User: A tryptophan lies among the strands of this site on a SnoaL-like domain-containing protein. How does a 74-residue minibinder fit there?

Target: MDPKAEAEDIHQRREGKTSKSTAANNKAIVLEAIETLFNKRDYAAAERFWSPNYIQHSAHIAPGRDGLFGLVKSPPDTLNYEHDMIVAEGNLVIVHGRFSGSGAPTSWIAADILVMEEGVLAEHWDDTQDEATSVQSKSGNPMFGSSFPG

Starting binder: SASFVANLSEEEFKEYVRNYLRRILRLERVIEAAEEEGADEDAIERLKRQLRRLTRELLEVVREWLEARRRRRQ

The predicted pose of the binder on its target:
């Protein structure tokens, strides 16, 4: 095989594989991290998903990994997260979902933007809103999934 | 940087992301309904291409904004 053609072929395969498998892998990591922390509350197991240098930009969460885990520990054990959309490209992941069971009168609809580094969650921004009922909704469209809450 | 996205405040950026997410979720519901009705395969594929385009646009917006914030920290 011509060395130049082989080098170009390896580059194309690696780049294509890296792009697709990185995004798919990063989506899987994020979903497992969220499940382990928010739904299972297995803090020891969850710790490996977050960078020790984790940078938090949310107004609702104290800094670092400790701030996030501390936030999750304060709601009742009924706290639950479910996503209805997750997208990724390279090291960026965006997940949209619902936090319910916090003890608050409404669920929260969150968009979470995550920067991945070497297979762990390294940096995070969010946008969180109270979930509107059909009566409260001005648009007539649910904020999560395909139906309004109760 | 001089691009429109790079100059959004964090609040403006969040609103922009929220608007894209709303459009994406609506389109996903349309696709799901079309699949349940057994709509034409080509029509479903056109909707899926539109969904992929919106998703790419959202991710491009996010990347550009994050890159601009990193440059300001340098």
């Amino acid at each position: 095989m011509d060395p130049k053609a082989e080098a170009e072929d390896i580059h194309q395969r690696r780049e294509g594989k890296t792009s697709k498998s990185t995004a798919a892998n990063n989506k899987a990591i994020v979903l497992e991290a969220i499940e382990t922390l928010f739904n299972k509350r297995d803090y020891a197991a969850a710790e490996r998903f977050w960078s020790p240098n984790y940078i938090q930009h949310s107004a609702h969460i104290a800094p670092g990994r400790d701030g996030l885990f501390g936030l999750v520990k304060s709601p009742p054990d009924t706290l639950n997260y479910e996503h209805d959309m997750i997208v990724a490209e390279g090291n960026l992941v965006i997940v949209h979902g619902r936090f319910s069971g916090s003890g608050a009168p409404t669920s929260w609809i969150a968009a979470d933007i995550l920067v991945m580094e070497e297979g762990v969650l390294a940096e995070h921004w969010d946008d969180t809103q109270d979930e509107a009922t059909s009566v409260q909704s001005k648009s007539g469209n649910p904020m999560f999934g395909s139906s309004f809450p109760g | 940087s001089a691009s429109f996205v790079a100059n959004l405040s964090e609040e403006e950026f969040k609103e922009y992301v929220r608007n894209y997410l709303r459009r994406i979720l609506r389109l996903e519901r349309v696709i799901e309904a079309a699949e349940e009705e057994g709509a034409d395969e080509d029509a479903i594929e056109r909707l899926k291409r539109q969904l992929r385009r919106l998703t790419r646009e959202l991710l491009e917006v996010v990347r550009e904004w994050l890159e601009a914030r990193r440059r300001r920290r340098q």

Advisor: All structures and outcomes here are computed predictions, not laboratory measurements. The binder's second and third helices rest on the target's sheet, covering that tryptophan, W125, and hydrophobic M85, V87, I94 and I113. Acidic target residues E89, E123 and D127 border them.

User: What happens with K14D and L59E in the binder?

Advisor: The variant ranks worse than the start. K14 hydrogen-bonds to the target's D126 backbone and touches D127, while L59 covers V87, A88 and I94. The variant has no reliable placement, perhaps because one new carboxylate faces an acid and the other a hydrophobic patch.

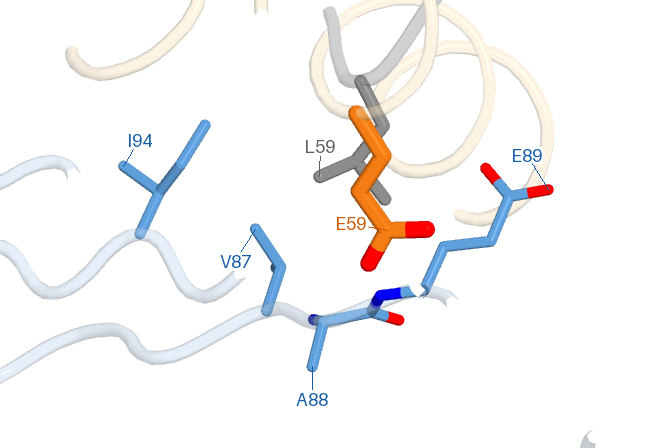
L59E near V87, A88, E89 and I94, overlaid on the earlier pose, with the old side chain gray, the new orange and target residues blue. Each close-up shows one of several predicted models, with close polar atoms joined by dashes; a bond that most other predictions lack is treated as absent in the text.

User: And R18G with L66Y?

Advisor: This scores below the start. R18 forms a salt bridge with the target's D127, and L66 lies against W125. Glycine removes that bridge and may loosen the helix, but with the docking uncertain, neither substitution can be singled out.

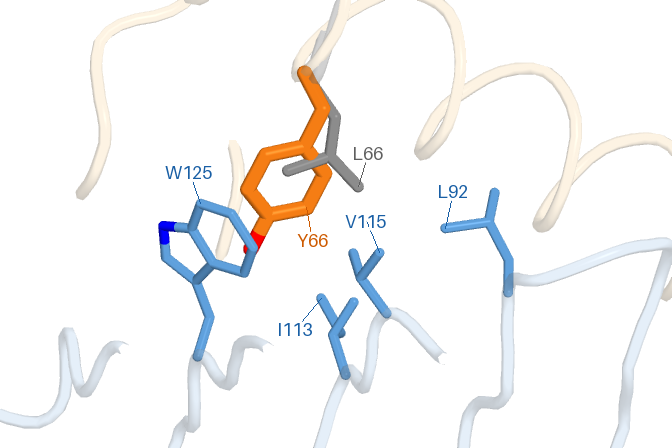
L66Y overlaid on the earlier pose, beside L92, I113, V115 and W125.

User: What about E10K and R63Y?

Advisor: Predicted binding is weaker. E10 only grazes the target's H57 and W125, whereas R63 engages both the charge and backbone of E89. No clear arrangement emerges, and losing that charge pair is the likelier cause.

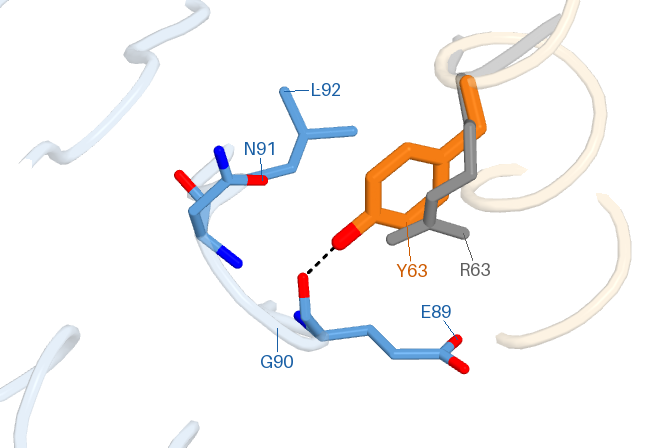
R63Y with target E89, G90, N91 and L92.

User: How do L59W and R73H fare?

Advisor: They are predicted to impair binding, and the placement is unresolved. Tryptophan may crowd the leucine's space beside target V87, while shorter, mostly neutral histidine probably cannot replace R73's salt bridge to E123.

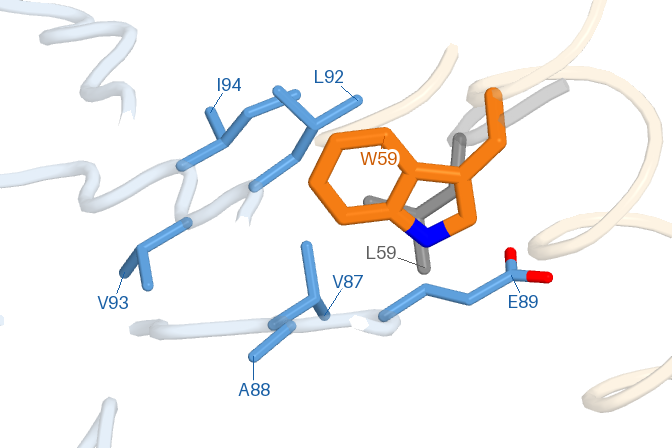
L59W with target V87, A88, E89, L92 and I94.

User: F13G together with L21F?

Advisor: The pair ranks worse. F13 ordinarily covers the target's I113, and L21 meets M85 and H96. Without a dependable pose, either the missing ring at 13 or the added bulk at 21 could be responsible.

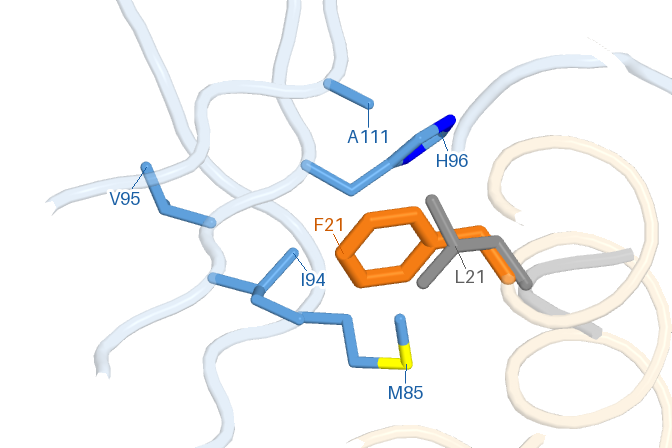
L21F among target M85, I94, V95, H96 and A111.

User: What do I24T and R63L do?

Advisor: They are predicted to diminish binding, leaving the docking in doubt. Threonine offers the target's M85 less hydrophobic surface than I24 does. Leucine might preserve R63's contact with L92, but its side chain cannot bond to E89.

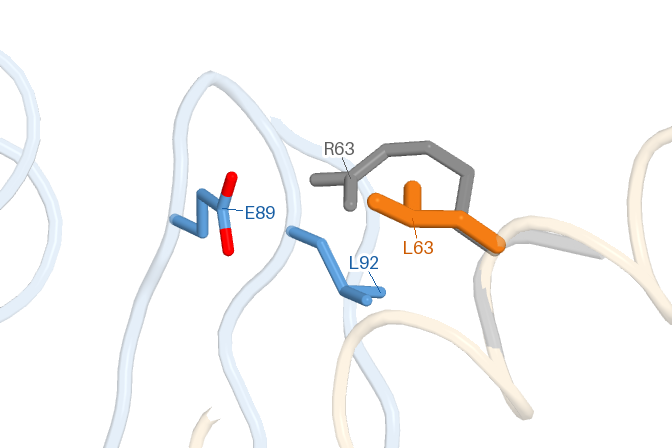
R63L beside target E89 and L92.

User: And L59Y plus V62A?

Advisor: This variant scores below the start, which remains the running best. Both original residues touch the target's I94. Enlarging one and shrinking the other gives no credible placement, so the changes apparently do not compensate.

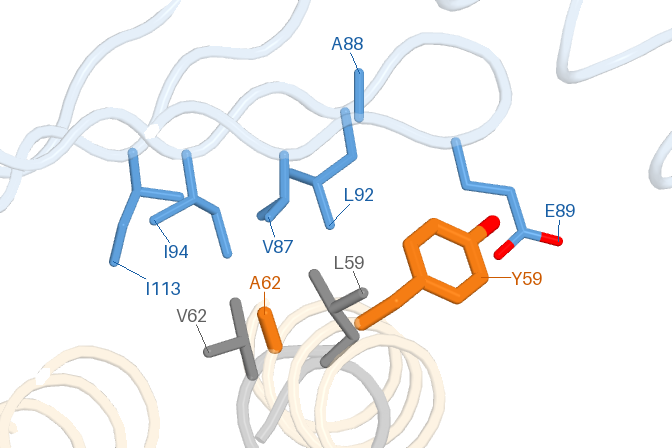
L59Y and V62A near target V87, L92, I94 and I113.

User: What comes of R22N and R29V?

Advisor: Predicted binding is stronger, and this becomes the running best. Position 22 has no lasting target contact before or after. Valine keeps R29's contact with the target's S146 but loses its hydrogen bond to the G145 backbone. That bond seems dispensable, though the contacts do not explain the gain.

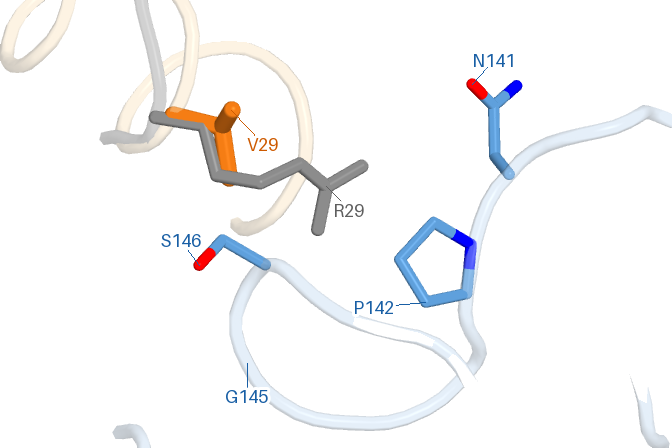
R29V by target N141, P142, G145 and S146.

User: On that background, what about K14Q and R18G?

Advisor: The variant ranks far worse, with no settled pose. In the running best, K14 bonds to the target's D126 backbone, and R18 to D127 and Q129. Removing both positive charges plausibly unmoors the helix from this acidic edge.

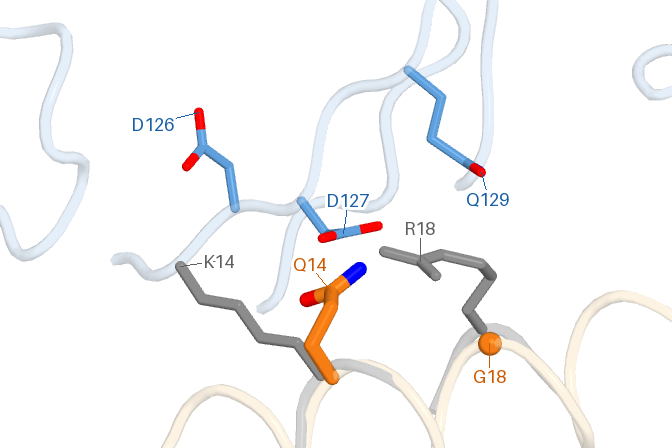
K14Q and R18G overlaid on the earlier pose, near D126, D127 and Q129.

User: How about K14R with L25Y?

Advisor: It scores far below the running best, and its docking is uncertain. Arginine retains the charge but may not reproduce lysine's bond to target D126. Alternatively, tyrosine may not fit where L25 meets M85 and H96.

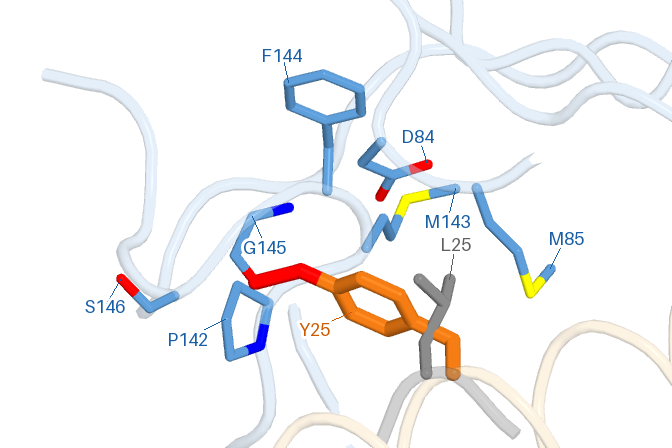
L25Y near target D84, M85 and the P142 to S146 loop.

User: And V17A with L25I?

Advisor: Predicted binding is much weaker. V17 touches the target's I113, which alanine may not reach, and isoleucine branches closer to the backbone than L25, presenting a different shape to M85 and H96. No firm placement results, suggesting that hydrophobicity alone is insufficient.

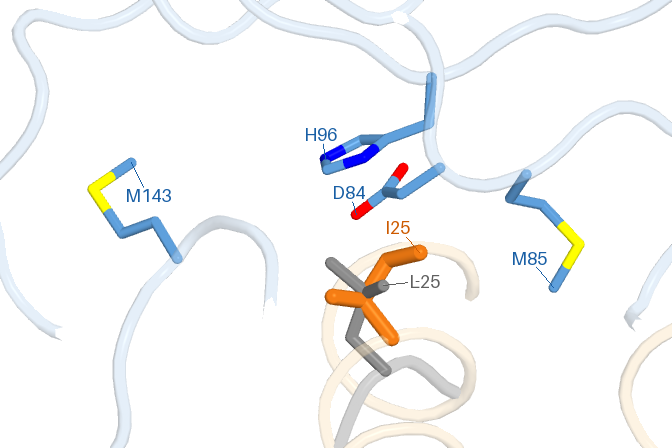
L25I with target D84, M85, H96 and M143.

User: What follows from R18Q and L59S?

Advisor: They are predicted to impair binding greatly. Glutamine cannot form R18's salt bridge with target D127, and small, polar serine would leave V87, A88, L92 and I94 less covered. The pose is unreliable, and either loss could matter.

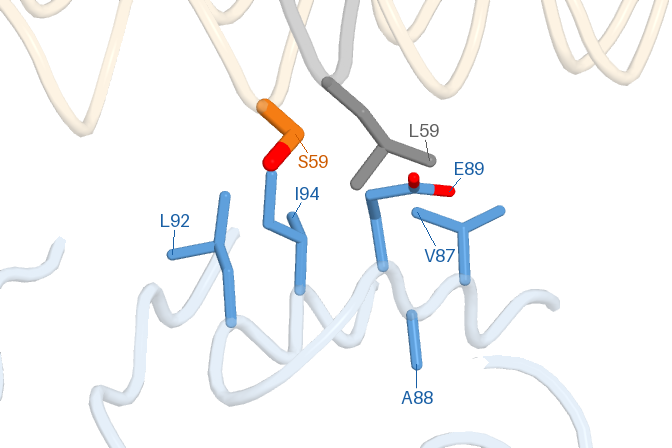
L59S beside target V87, A88, E89, L92 and I94.

User: What about R26Q and V29F?

Advisor: This scores above the running best and replaces it. The old residues rest against the target's N141 and S146 respectively, and the new ones only brush them. Lighter contact with this loop does not account for the improvement.

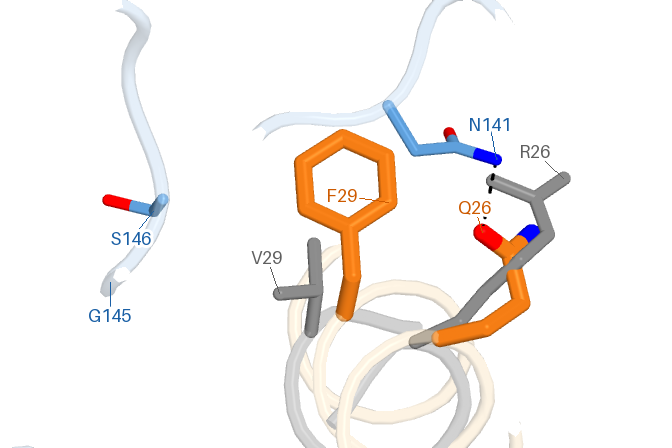
V29F and R26Q near target N141, G145 and S146.

User: K14T combined with R63E?

Advisor: The combination ranks far worse, without a trustworthy pose. Threonine is probably too short for K14's bond to target D126, and glutamate would turn R63's attraction to E89 into repulsion.

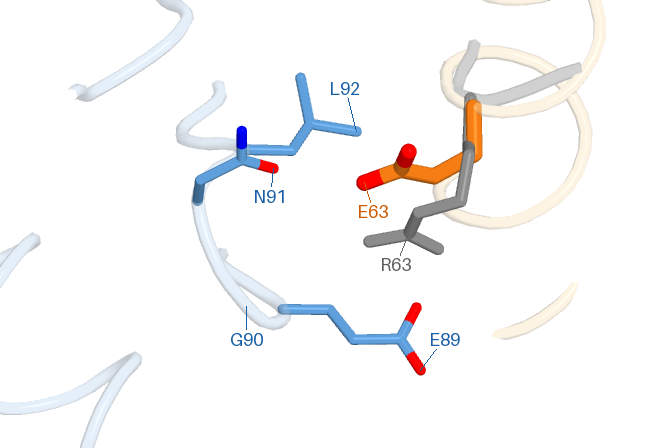
R63E overlaid on the earlier pose, beside E89, G90, N91 and L92.

User: How do E15R and L66Y fare?

Advisor: They are predicted to boost binding greatly, giving a new running best. Tyrosine keeps leucine's contact with target W125 and also reaches V115, plausibly covering more hydrophobic surface. Position 15 makes no steady contact either way, though its charge reversal could contribute. In hindsight, R18G probably caused the earlier setback involving L66Y, although the background differs.

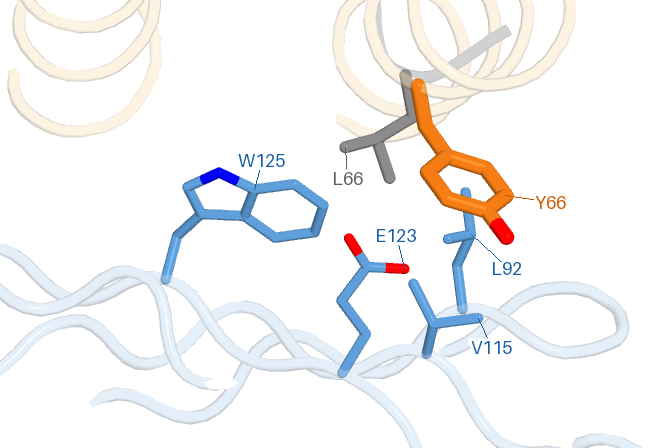
L66Y with target L92, V115, E123 and W125.

User: And E28F with W65V?

Advisor: Predicted binding is far weaker, and the placement becomes unclear. E28 merely skims the target's M85, while W65 leans on W125. Losing that aromatic pairing seems the likelier cause, but the new phenylalanine may also interfere.

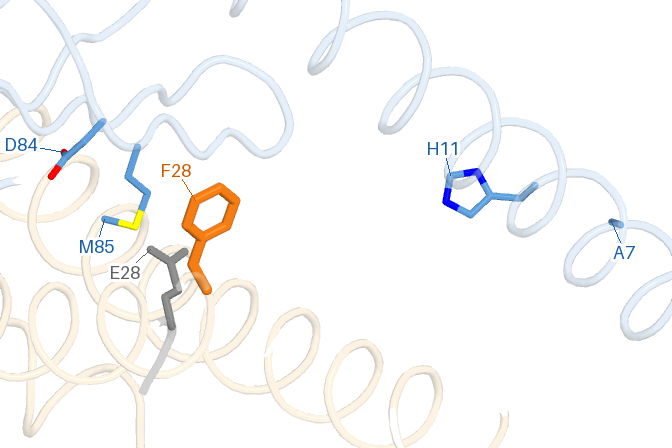
E28F near target A7, H11, D84 and M85.

User: What happens with L21F and L51A?

Advisor: The variant ranks about the same, so the running best stands. F21 touches target M85, I94, H96 and A111, just as leucine does, and position 51 stays off the interface. Elsewhere, L25 trades H96 for M143 and G145, and F13 loses I113. This tolerance points toward F13G as the earlier problem when paired with L21F.

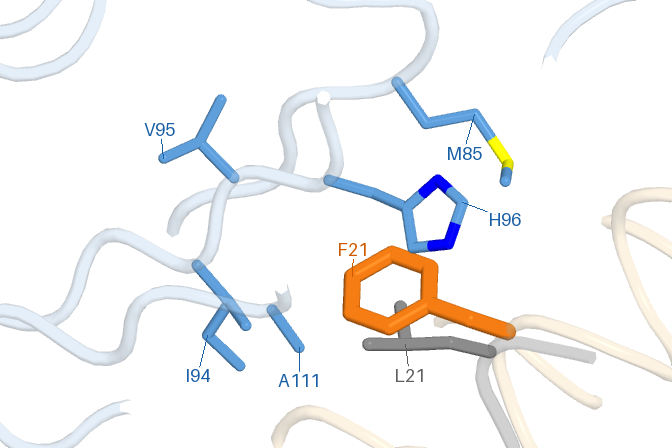
L21F against target M85, I94, V95, H96 and A111.

User: Which design is best overall?

Advisor: The one carrying E15R, R22N, R26Q, R29F and L66Y. It ranks far better than the start, with a confidently predicted interface.

Final binder: SASFVANLSEEEFKRYVRNYLNRILQLEFVIEAAEEEGADEDAIERLKRQLRRLTRELLEVVREWYEARRRRRQ

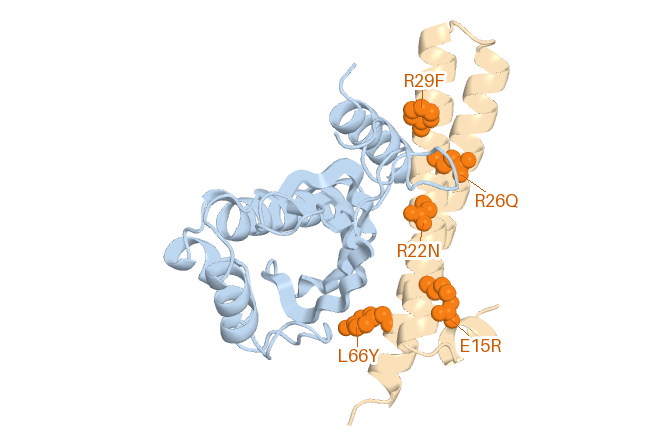
The final complex, target pale blue and binder pale orange, with side chains that differ from the start as orange spheres.

User: What does this target want from a binder?

Advisor: The predictions favor a closely fitted hydrophobic face. Binder F13 and V17 cover target I113; L21, I24 and L25 gather around M85; and T55, L58, L59 and V62 span V87 and I94. Aromatic W65 and Y66 meet W125, with the tyrosine extending to V115.

Around that face, they favor long, basic binder side chains: K14 at the target's D126 backbone, R18 at D127 and Q129, R63 at the E89 backbone and N91, and R73 at E123. Binder positions 22, 26 and 29 need not be arginine, and 21 accommodates phenylalanine.

The predictions discourage removing or reversing the charges at 14, 18 and 63, shrinking the central hydrophobic residues, and replacing L25 or L59 with the alternatives tried. Because every substitution comes paired with another, these preferences for individual positions remain inferences.